# Substitutions in a minibinder for phosphoserine phosphatase 1

A loop tryptophan, followed closely by an aspartate, an isoleucine and two prolines, marks this site on phosphoserine phosphatase 1 from Tissierellales. The designs aimed at it were variants of an 81-residue helical minibinder. All structures and binding outcomes here came from a prediction model, not from measurement.

Target sequence: MTKLYLVRHGQTEWNIIGRIQGWGNSDLTQEGIDSAVLLGERLRNTDFDIAFSSPTKRAIDTTRLILRDRNVEIKEEPDLRELGYGSWDGEFLKNIRDSEEFIEYKRNPALYKAENGGETFLQLQKRTVSAINRIISDYKSGNVLIVSHAVALRSIMLYFENLPIDKIWDIPPIRNTSMTLIETDGKNSKIILYGDISHLKENV

Starting binder: MTLAERLLEIGPPEQLARWFLWFLKRKNQNQGNPDIAAAIREIARLLDAGRGEEAFQYFVRVMDAMPEEEREAVLALLQGQ

Predicted structure:
């Protein structure tokens, strides 16, 4: 059995000000840094065999903050990047939320065409599931840290739940620096924790 | 604060009902509990009919009937946003 520790990167400046963040990047906030350190403290007794991170700076920084001075290899995995948003990347959500394409993105995700030059949800899921299956194939036992993004992780969770892509918004939110724990042998999988934030101060 | 008031601080009633429906389906997947199955069918029926506020009120009653430990676990899941 392999334990997959799936983590959404820490809070960023663009998360705070409501800018869409795909393949572009903004820095972790101080809260994002502190939250990643707290997750690292929660996991201090977990012997990770390896870490995989989206190559975006916010994900790499989160991974390093979790692992700190531990001797764990970090591999960059481009297939763990966030949904590509094309021309929406960096745009304020408030400026696009009423557009027909954004309404389709939220209400009819299976039909969303990504005319902004980004990715459809099926394109995203194909690459994220490919990455997860390669990791499971290469690490048949032990503990694997995986740092990715909100929509990317949702696509992975749909896969583990055998849910169709049009349900991508119907699963519960995955917060920054939350931990989702999956136990798998490649054939059978069990979700042990979903978006767990026990290491964070709630409503401080 | 009532349970309903606590939930409405998290998000819109229809969206909360859809997330709760996901939780119930996952919970029932391993047990086949007929009371949970009935709740799943009713919440889904109301959501499909565009009756999101009624789905929310029904889901609040289902949560109110849960043991306190389970109710708090669901609240934590929903607040995980």
């Amino acid at each position: 059995m392999t334990k997959l520790y799936l983590v959404r990167h820490g809070q960023t400046e663009w998360n705070i000000i409501g800018r869409i963040q795909g393949w572009g990047n903004s820095d972790l906030t101080q809260e994002g840094i502190d939250s990643a350190v707290l997750l690292g403290e929660r996991l201090r007794n977990t012997d990770f065999d390896i870490a995989f991170s989206s190559p975006t700076k916010r994900a790499i920084d989160t991974t390093r903050l979790i692992l700190r001075d531990r001797n764990v290899e970090i591999k960059e995995e481009p297939d763990l990047r966030e949904l590509g948003y094309g021309s929406w990347d960096g745009e304020f959500l408030k400026n696009i939320r009423d557009s027909e394409e954004f309404i389709e993105y939220k209400r009819n995700p299976a039909l969303y065409k990504a005319e902004n030059g980004g990715e459809t949800f099926l394109q995203l899921q194909k690459r994220t599931v490919s990455a997860i299956n390669r990791i499971i194939s290469d690490y048949k036992s032990g503990n694997v840290l995986i740092v990715s993004h909100a929509v990317a992780l949702r696509s992975i969770m749909l896969y583990f739940e055998n849910l169709p892509i049009d349900k991508i918004w119907d699963i519960p939110p995955i917060r920054n620096t939350s931990m989702t724990l999956i136990e798998t042998d490649g054939k059978n999988s069990k979700i042990i924790l979903y978006g767990d934030i026990s290491h964070l101060k709630e409503n401080v | 604060m009532t349970l309903a008031e606590r939930l409405l601080e998290i998000g819109p009633p229809e969206q909360l009902a859809r997330w709760f429906l996901w939780f119930l389906k996952r919970k029932n997947q391993n047990q086949g509990n007929p009371d949970i199955a009935a709740a799943i069918r009713e919440i889904a029926r109301l959501l499909d009919a565009g009756r999101g506020e009624e789905a929310f009120q029904y889901f609040v009653r289902v949560m109110d009937a849960m043991p306190e430990e389970e109710r708090e676990a669901v609240l934590a899941l929903l607040q995980g946003q």

Each step was made from, and compared with, the best design so far, called the reference. Residues numbered above 100 belong to the target, the rest to the binder.

## Step 1: leucine 77 to threonine, glycine 80 to valine

Leu77, in the binder's fifth helix, rested on the target's Pro172 and Tyr194, while Gly80, in a loop, grazed Pro173 and Arg175. The variant ranked about the same, and the reference stayed. Neither new residue held a steady contact, suggesting that the leucine's packing was dispensable.

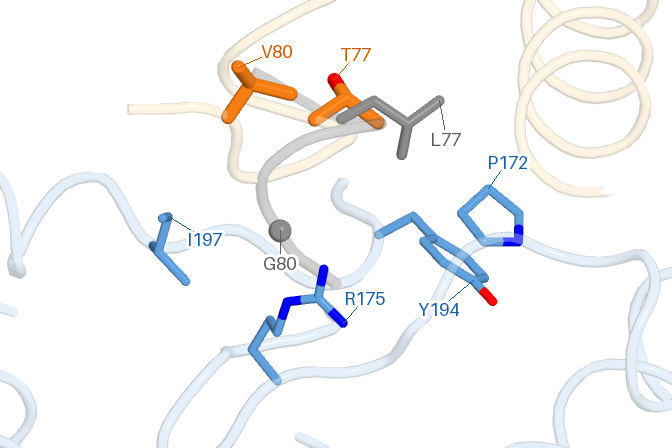
Leucine 77 to threonine and glycine 80 to valine near Pro172, Arg175 and Tyr194, with old side chains gray, new ones orange and target residues blue. In every panel, a dashed line is a polar contact in that particular model; the description keeps to bonds found in a majority of the models.

## Step 2: arginine 18 to lysine, phenylalanine 59 to methionine

Arg18, in helix 2, only brushed the target's Asp170, and Phe59, in helix 4, had no lasting target contact. The model judged this variant more likely to bind, and it became the reference. Lys18 lay against Asp170 and formed a salt bridge, while Met59 stayed off the interface. The charge pair is a plausible cause, though the substitutions were not tested separately.

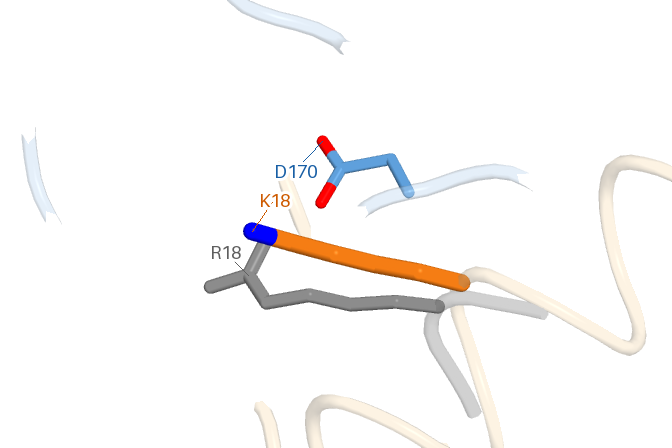
Arginine 18 to lysine beside the target's Asp170.

## Step 3: glutamine 15 to tyrosine, lysine 18 to arginine

Gln15, in helix 2, hydrogen-bonded to the backbone of the target's Trp169, and Lys18 paired with Asp170. Replacing both ranked far worse. The model could not place the binder with confidence, perhaps because a bulky ring fitted poorly where the amide had been, with the loss of lysine adding to the cost.

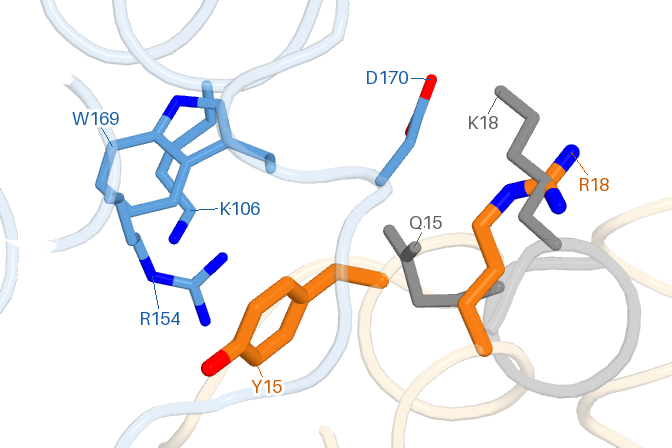
Glutamine 15 to tyrosine and lysine 18 to arginine, with the target's Lys106, Arg154, Trp169 and Asp170.

## Step 4: lysine 18 to aspartate, tryptophan 19 to leucine

Next to the Lys18 salt bridge, Trp19 lay along the target loop from Asp170 to Pro173 and hydrogen-bonded to the backbone of Trp169 and Ile171. This variant was predicted to be far less likely to bind, and no reliable pose emerged. Aspartate may have repelled Asp170, and leucine has neither tryptophan's broad face nor its ring NH.

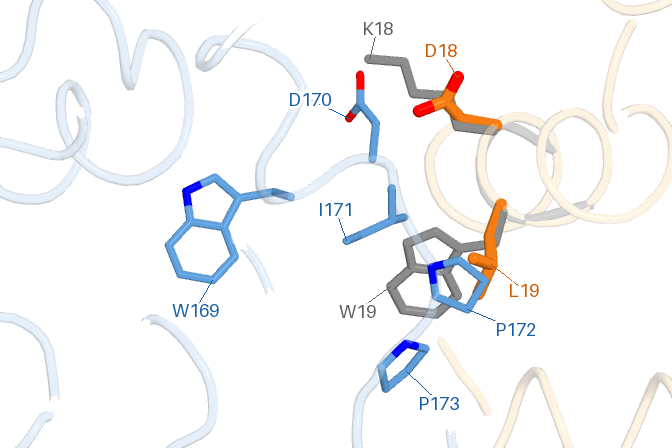
Lysine 18 to aspartate and tryptophan 19 to leucine, overlaid on the reference pose beside target residues Trp169 to Pro173.

## Step 5: tryptophan 22 to asparagine

Trp22, a turn further along helix 2, nestled against the target's Ile171, Pro172 and Tyr194. Asparagine ranked far worse and left the binder's position uncertain. A small polar side chain probably could not cover this hydrophobic patch.

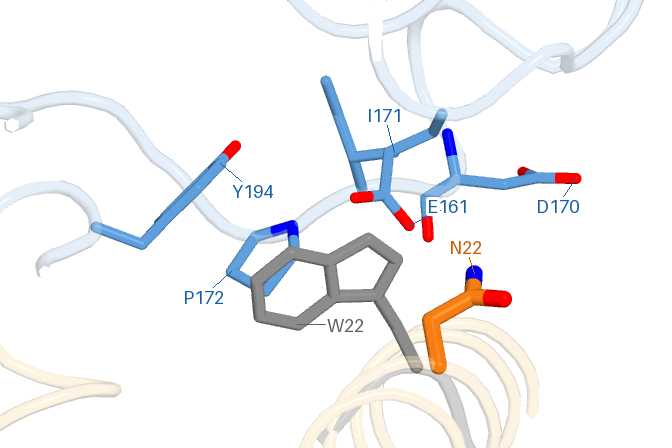
Tryptophan 22 to asparagine, overlaid on the reference pose near the target's Ile171, Pro172 and Tyr194.

## Step 6: leucine 78 to alanine

Leu78, in helix 5, made only glancing contact with the target's Pro173. By the model, the alanine variant was far less likely to bind, with no dependable placement. So slight a contact does not explain the drop; the leucine may have supported the binder's own fold.

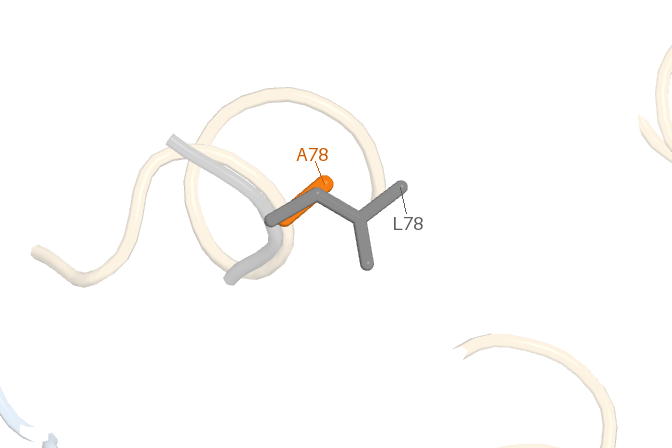
Leucine 78 to alanine, overlaid on the reference pose, with no target residue near enough to draw.

## Step 7: arginine 26 to isoleucine

Arg26, in helix 2, leaned on Ile191 in a target strand and hydrogen-bonded to its backbone. Isoleucine ranked far better and was carried forward. Ile26 kept the packing without the hydrogen bond, and Trp22 gained contacts with the target's Met157, Glu161 and Leu163. A compact hydrophobic residue seems to have let the helix settle more snugly than a long charged one did.

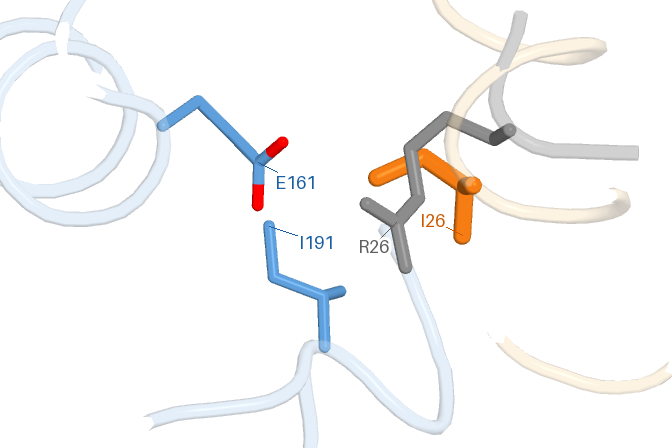
Arginine 26 to isoleucine beside the target's Glu161 and Ile191.

## Step 8: tryptophan 19 to aspartate

In the new reference, Trp19 still covered the target loop and bonded to its backbone. Aspartate ranked far worse, yielding no trustworthy pose. It likely gave up the ring's packing while putting a negative charge near Asp170.

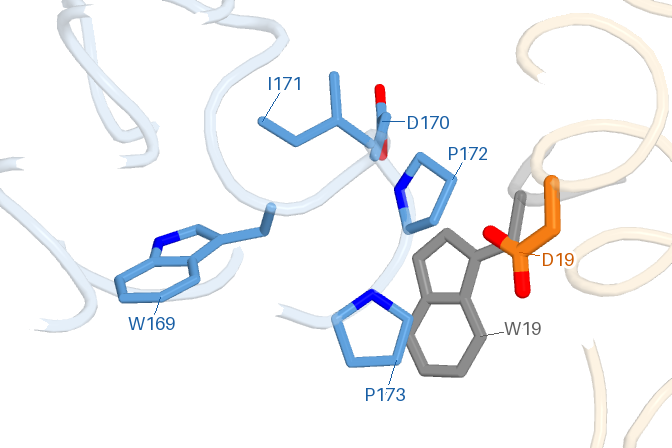
Tryptophan 19 to aspartate, with target residues Trp169 to Pro173.

## Step 9: glutamine 15 to lysine, glutamine 29 to leucine

Gln15 bonded to the Trp169 backbone. Further along helix 2, Gln29 hydrogen-bonded to the target's Glu161 and, through its own backbone, to Lys190. The model rated this variant far less likely to bind.

Lys15 kept the bond to Trp169, but Leu29 merely skimmed Glu161. The binder shifted, and Trp19 lost its bond to Trp169 and its packing against Asp170. Either substitution could have disturbed the helix's alignment.

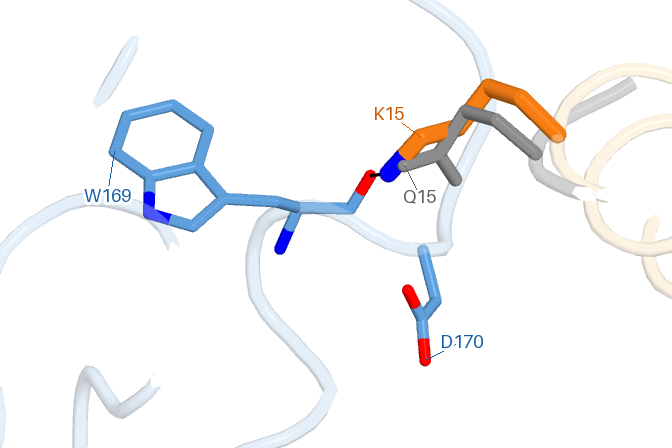
Glutamine 15 to lysine beside the target's Trp169 and Asp170.

## Step 10: lysine 18 to arginine, glutamine 81 to histidine

Lys18 formed its salt bridge with Asp170, and Gln81, at the binder's tail, touched the target's Arg175. The variant ranked worse. Arg18 hardly met Asp170, and His81 found no steady partner. Together with step 2, this suggests that lysine's shape mattered as well as its charge, although His81 may share the blame.

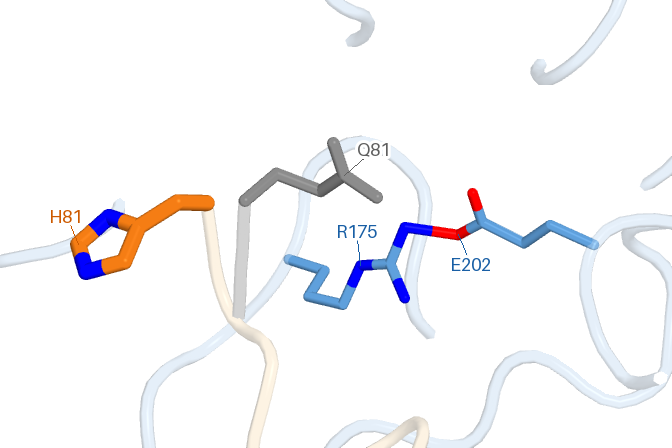
Glutamine 81 to histidine, with the target's Arg175 and Glu202.

## Step 11: leucine 77 to glutamate

Leu77 sat against the target's Tyr194. With glutamate there, predicted binding became far less likely. Glu77 only grazed Arg175, while Phe23 gained contact with Pro172 and Gln29 bonded to the Ile191 backbone. Since threonine had been tolerated, the cost probably came from a charge beside a hydrophobic patch more than from lost packing.

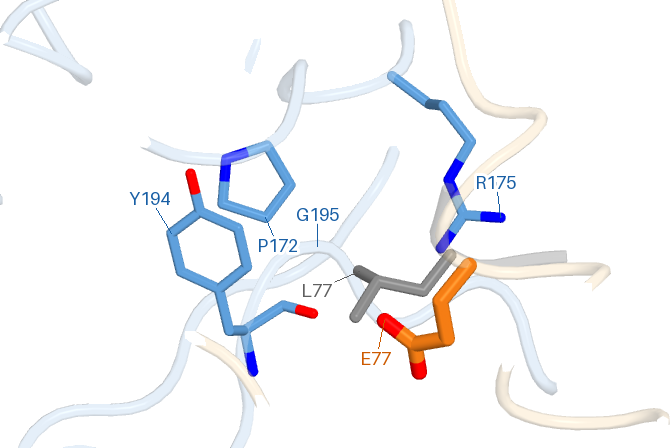
Leucine 77 to glutamate near the target's Pro172, Arg175 and Tyr194.

## Step 12: tryptophan 19 to isoleucine

Trp19 combined backbone hydrogen bonds with packing from Asp170 to Pro173. Isoleucine ranked far worse. It still touched Asp170, Ile171 and Pro172, but lost Pro173 and the hydrogen bonds. Gln15 gained a bond to Asp170, yet Trp22 parted from Met157 and Leu163, and Ile26 from Ile191. Hydrophobicity alone was apparently not enough here.

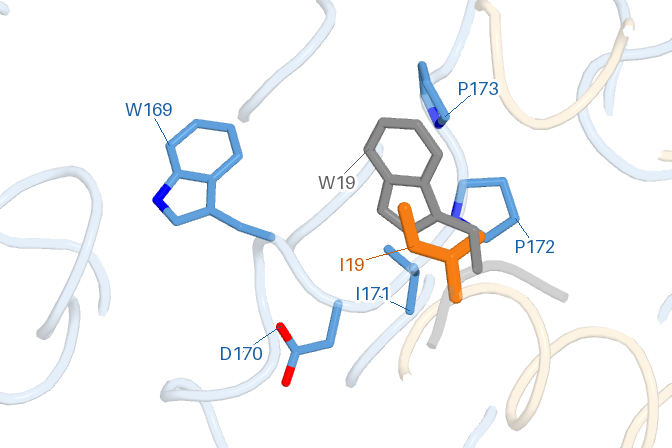
Tryptophan 19 to isoleucine against target residues Trp169 to Pro173.

## Step 13: tryptophan 19 to leucine, tryptophan 22 to aspartate

Trp19 lay on the target loop, and Trp22 on a patch including Leu163, Ile171, Pro172 and Tyr194. The double substitution ranked far worse, and the model found no convincing arrangement. Removing both rings and pointing a charge at a largely nonpolar surface presumably dismantled the interface's core.

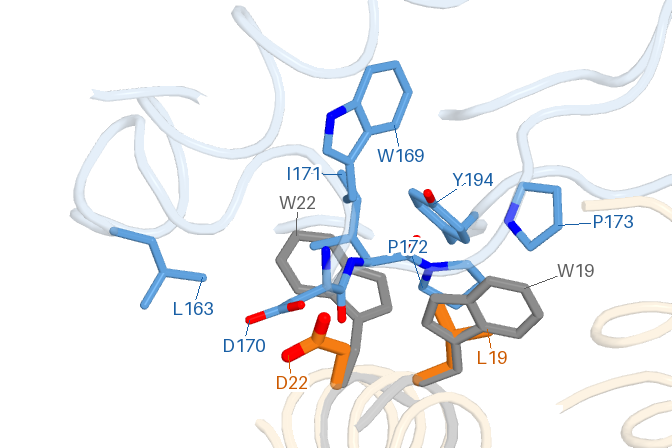
Tryptophan 19 to leucine and tryptophan 22 to aspartate, overlaid on the reference pose with the target's Leu163, Trp169 to Pro173 and Tyr194.

## Step 14: glycine 11 to glutamate, tryptophan 22 to phenylalanine

Gly11, in a binder loop, had no stable target contact. Trp22 touched Met157, Glu161, Leu163, Ile171, Pro172, Ile191 and Tyr194. The variant was more likely to bind, by the model, and became the reference.

Phe22 kept those contacts except Met157 and Ile191, Gln15 added a hydrogen bond to Asp170, and Ile26 reached Glu161. The smaller ring may have let its neighbors fit better, but Glu11, though off the interface, could have contributed.

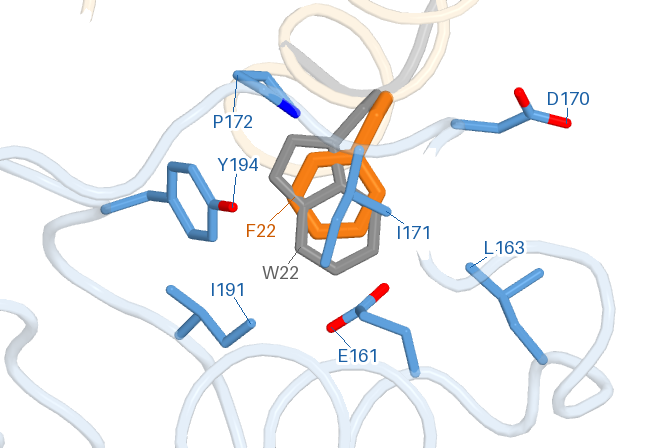
Tryptophan 22 to phenylalanine among the target's Glu161, Leu163, Ile171, Pro172 and Tyr194.

## Step 15: glutamine 15 to tryptophan

Gln15 now hydrogen-bonded to both Asp170 and the Trp169 backbone. Tryptophan ranked far worse, and the binder could not be reliably positioned. As with tyrosine, a large ring probably did not fit where the slender amide had.

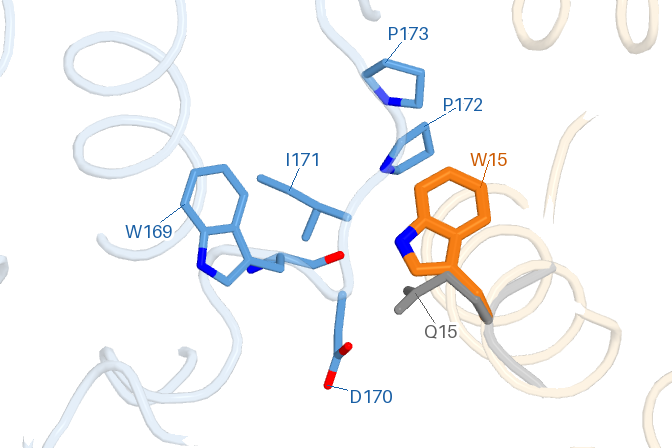
Glutamine 15 to tryptophan, overlaid on the reference pose beside target residues Trp169 to Pro173.

## Step 16: glutamine 15 to leucine, asparagine 30 to tyrosine

Gln15 bonded to Trp169 and Asp170, while Asn30, in helix 2, touched the target's Lys190 and Ile192 and bonded to the Ile191 backbone. The model found this variant less likely to bind.

Leu15 only brushed the loop, Tyr30 held no steady contact, and Gln29 lost its bond to Glu161. Ile26 gained contact with Tyr194 and Asn28 bonded to Lys190, but these apparently did not offset the lost hydrogen bonds.

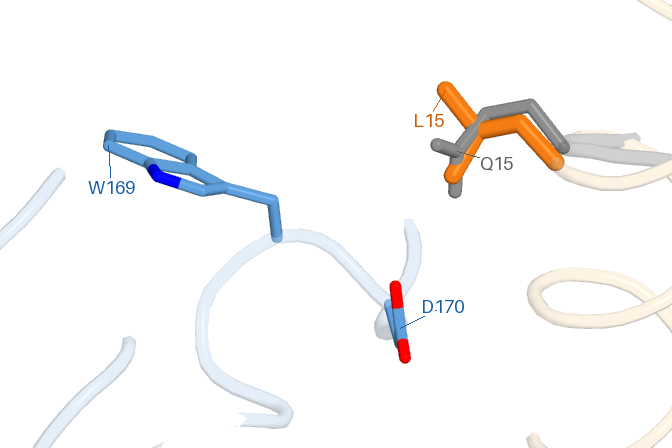
Glutamine 15 to leucine beside the target's Trp169 and Asp170.

## The resulting design

The best design came from step 14 and ranked far better than the start, with a confidently predicted interface. It carried glycine 11 to glutamate, arginine 18 to lysine, tryptophan 22 to phenylalanine, arginine 26 to isoleucine and phenylalanine 59 to methionine.

Final binder: MTLAERLLEIEPPEQLAKWFLFFLKIKNQNQGNPDIAAAIREIARLLDAGRGEEAFQYMVRVMDAMPEEEREAVLALLQGQ

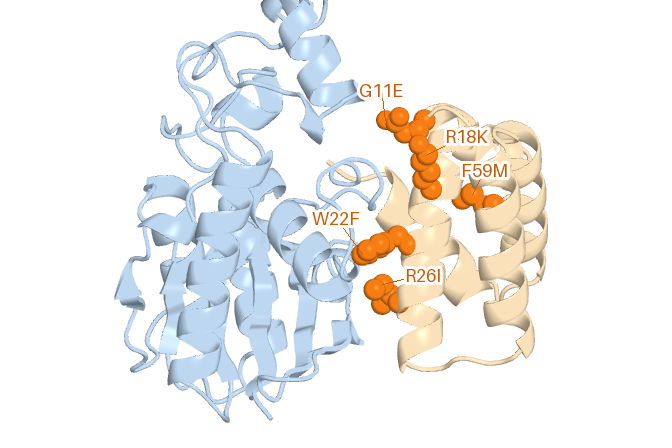
The final complex, with the target pale blue, the binder pale orange and side chains that differ from the start as orange spheres.

## What this target wants from a binder

The predictions favored an interface carried by helix 2, with a hydrophobic center and polar ends. At the center, they favored tryptophan at 19 to cover the target loop and bond to its backbone, an aromatic ring at 22 (phenylalanine in the best design) over Ile171, Pro172 and Tyr194, and isoleucine at 26 against Ile191.

At one end, they preferred glutamine at 15 for Trp169 and Asp170, and lysine at 18 for the salt bridge. At the other, the amides of Gln29 and Asn30 met Glu161 and the strand around Ile191, though each was changed only alongside position 15.

By the model, a binder should keep Leu78 and avoid replacing Trp19, putting large rings at 15, using small polar or acidic residues at 22, or adding negative charge at 77.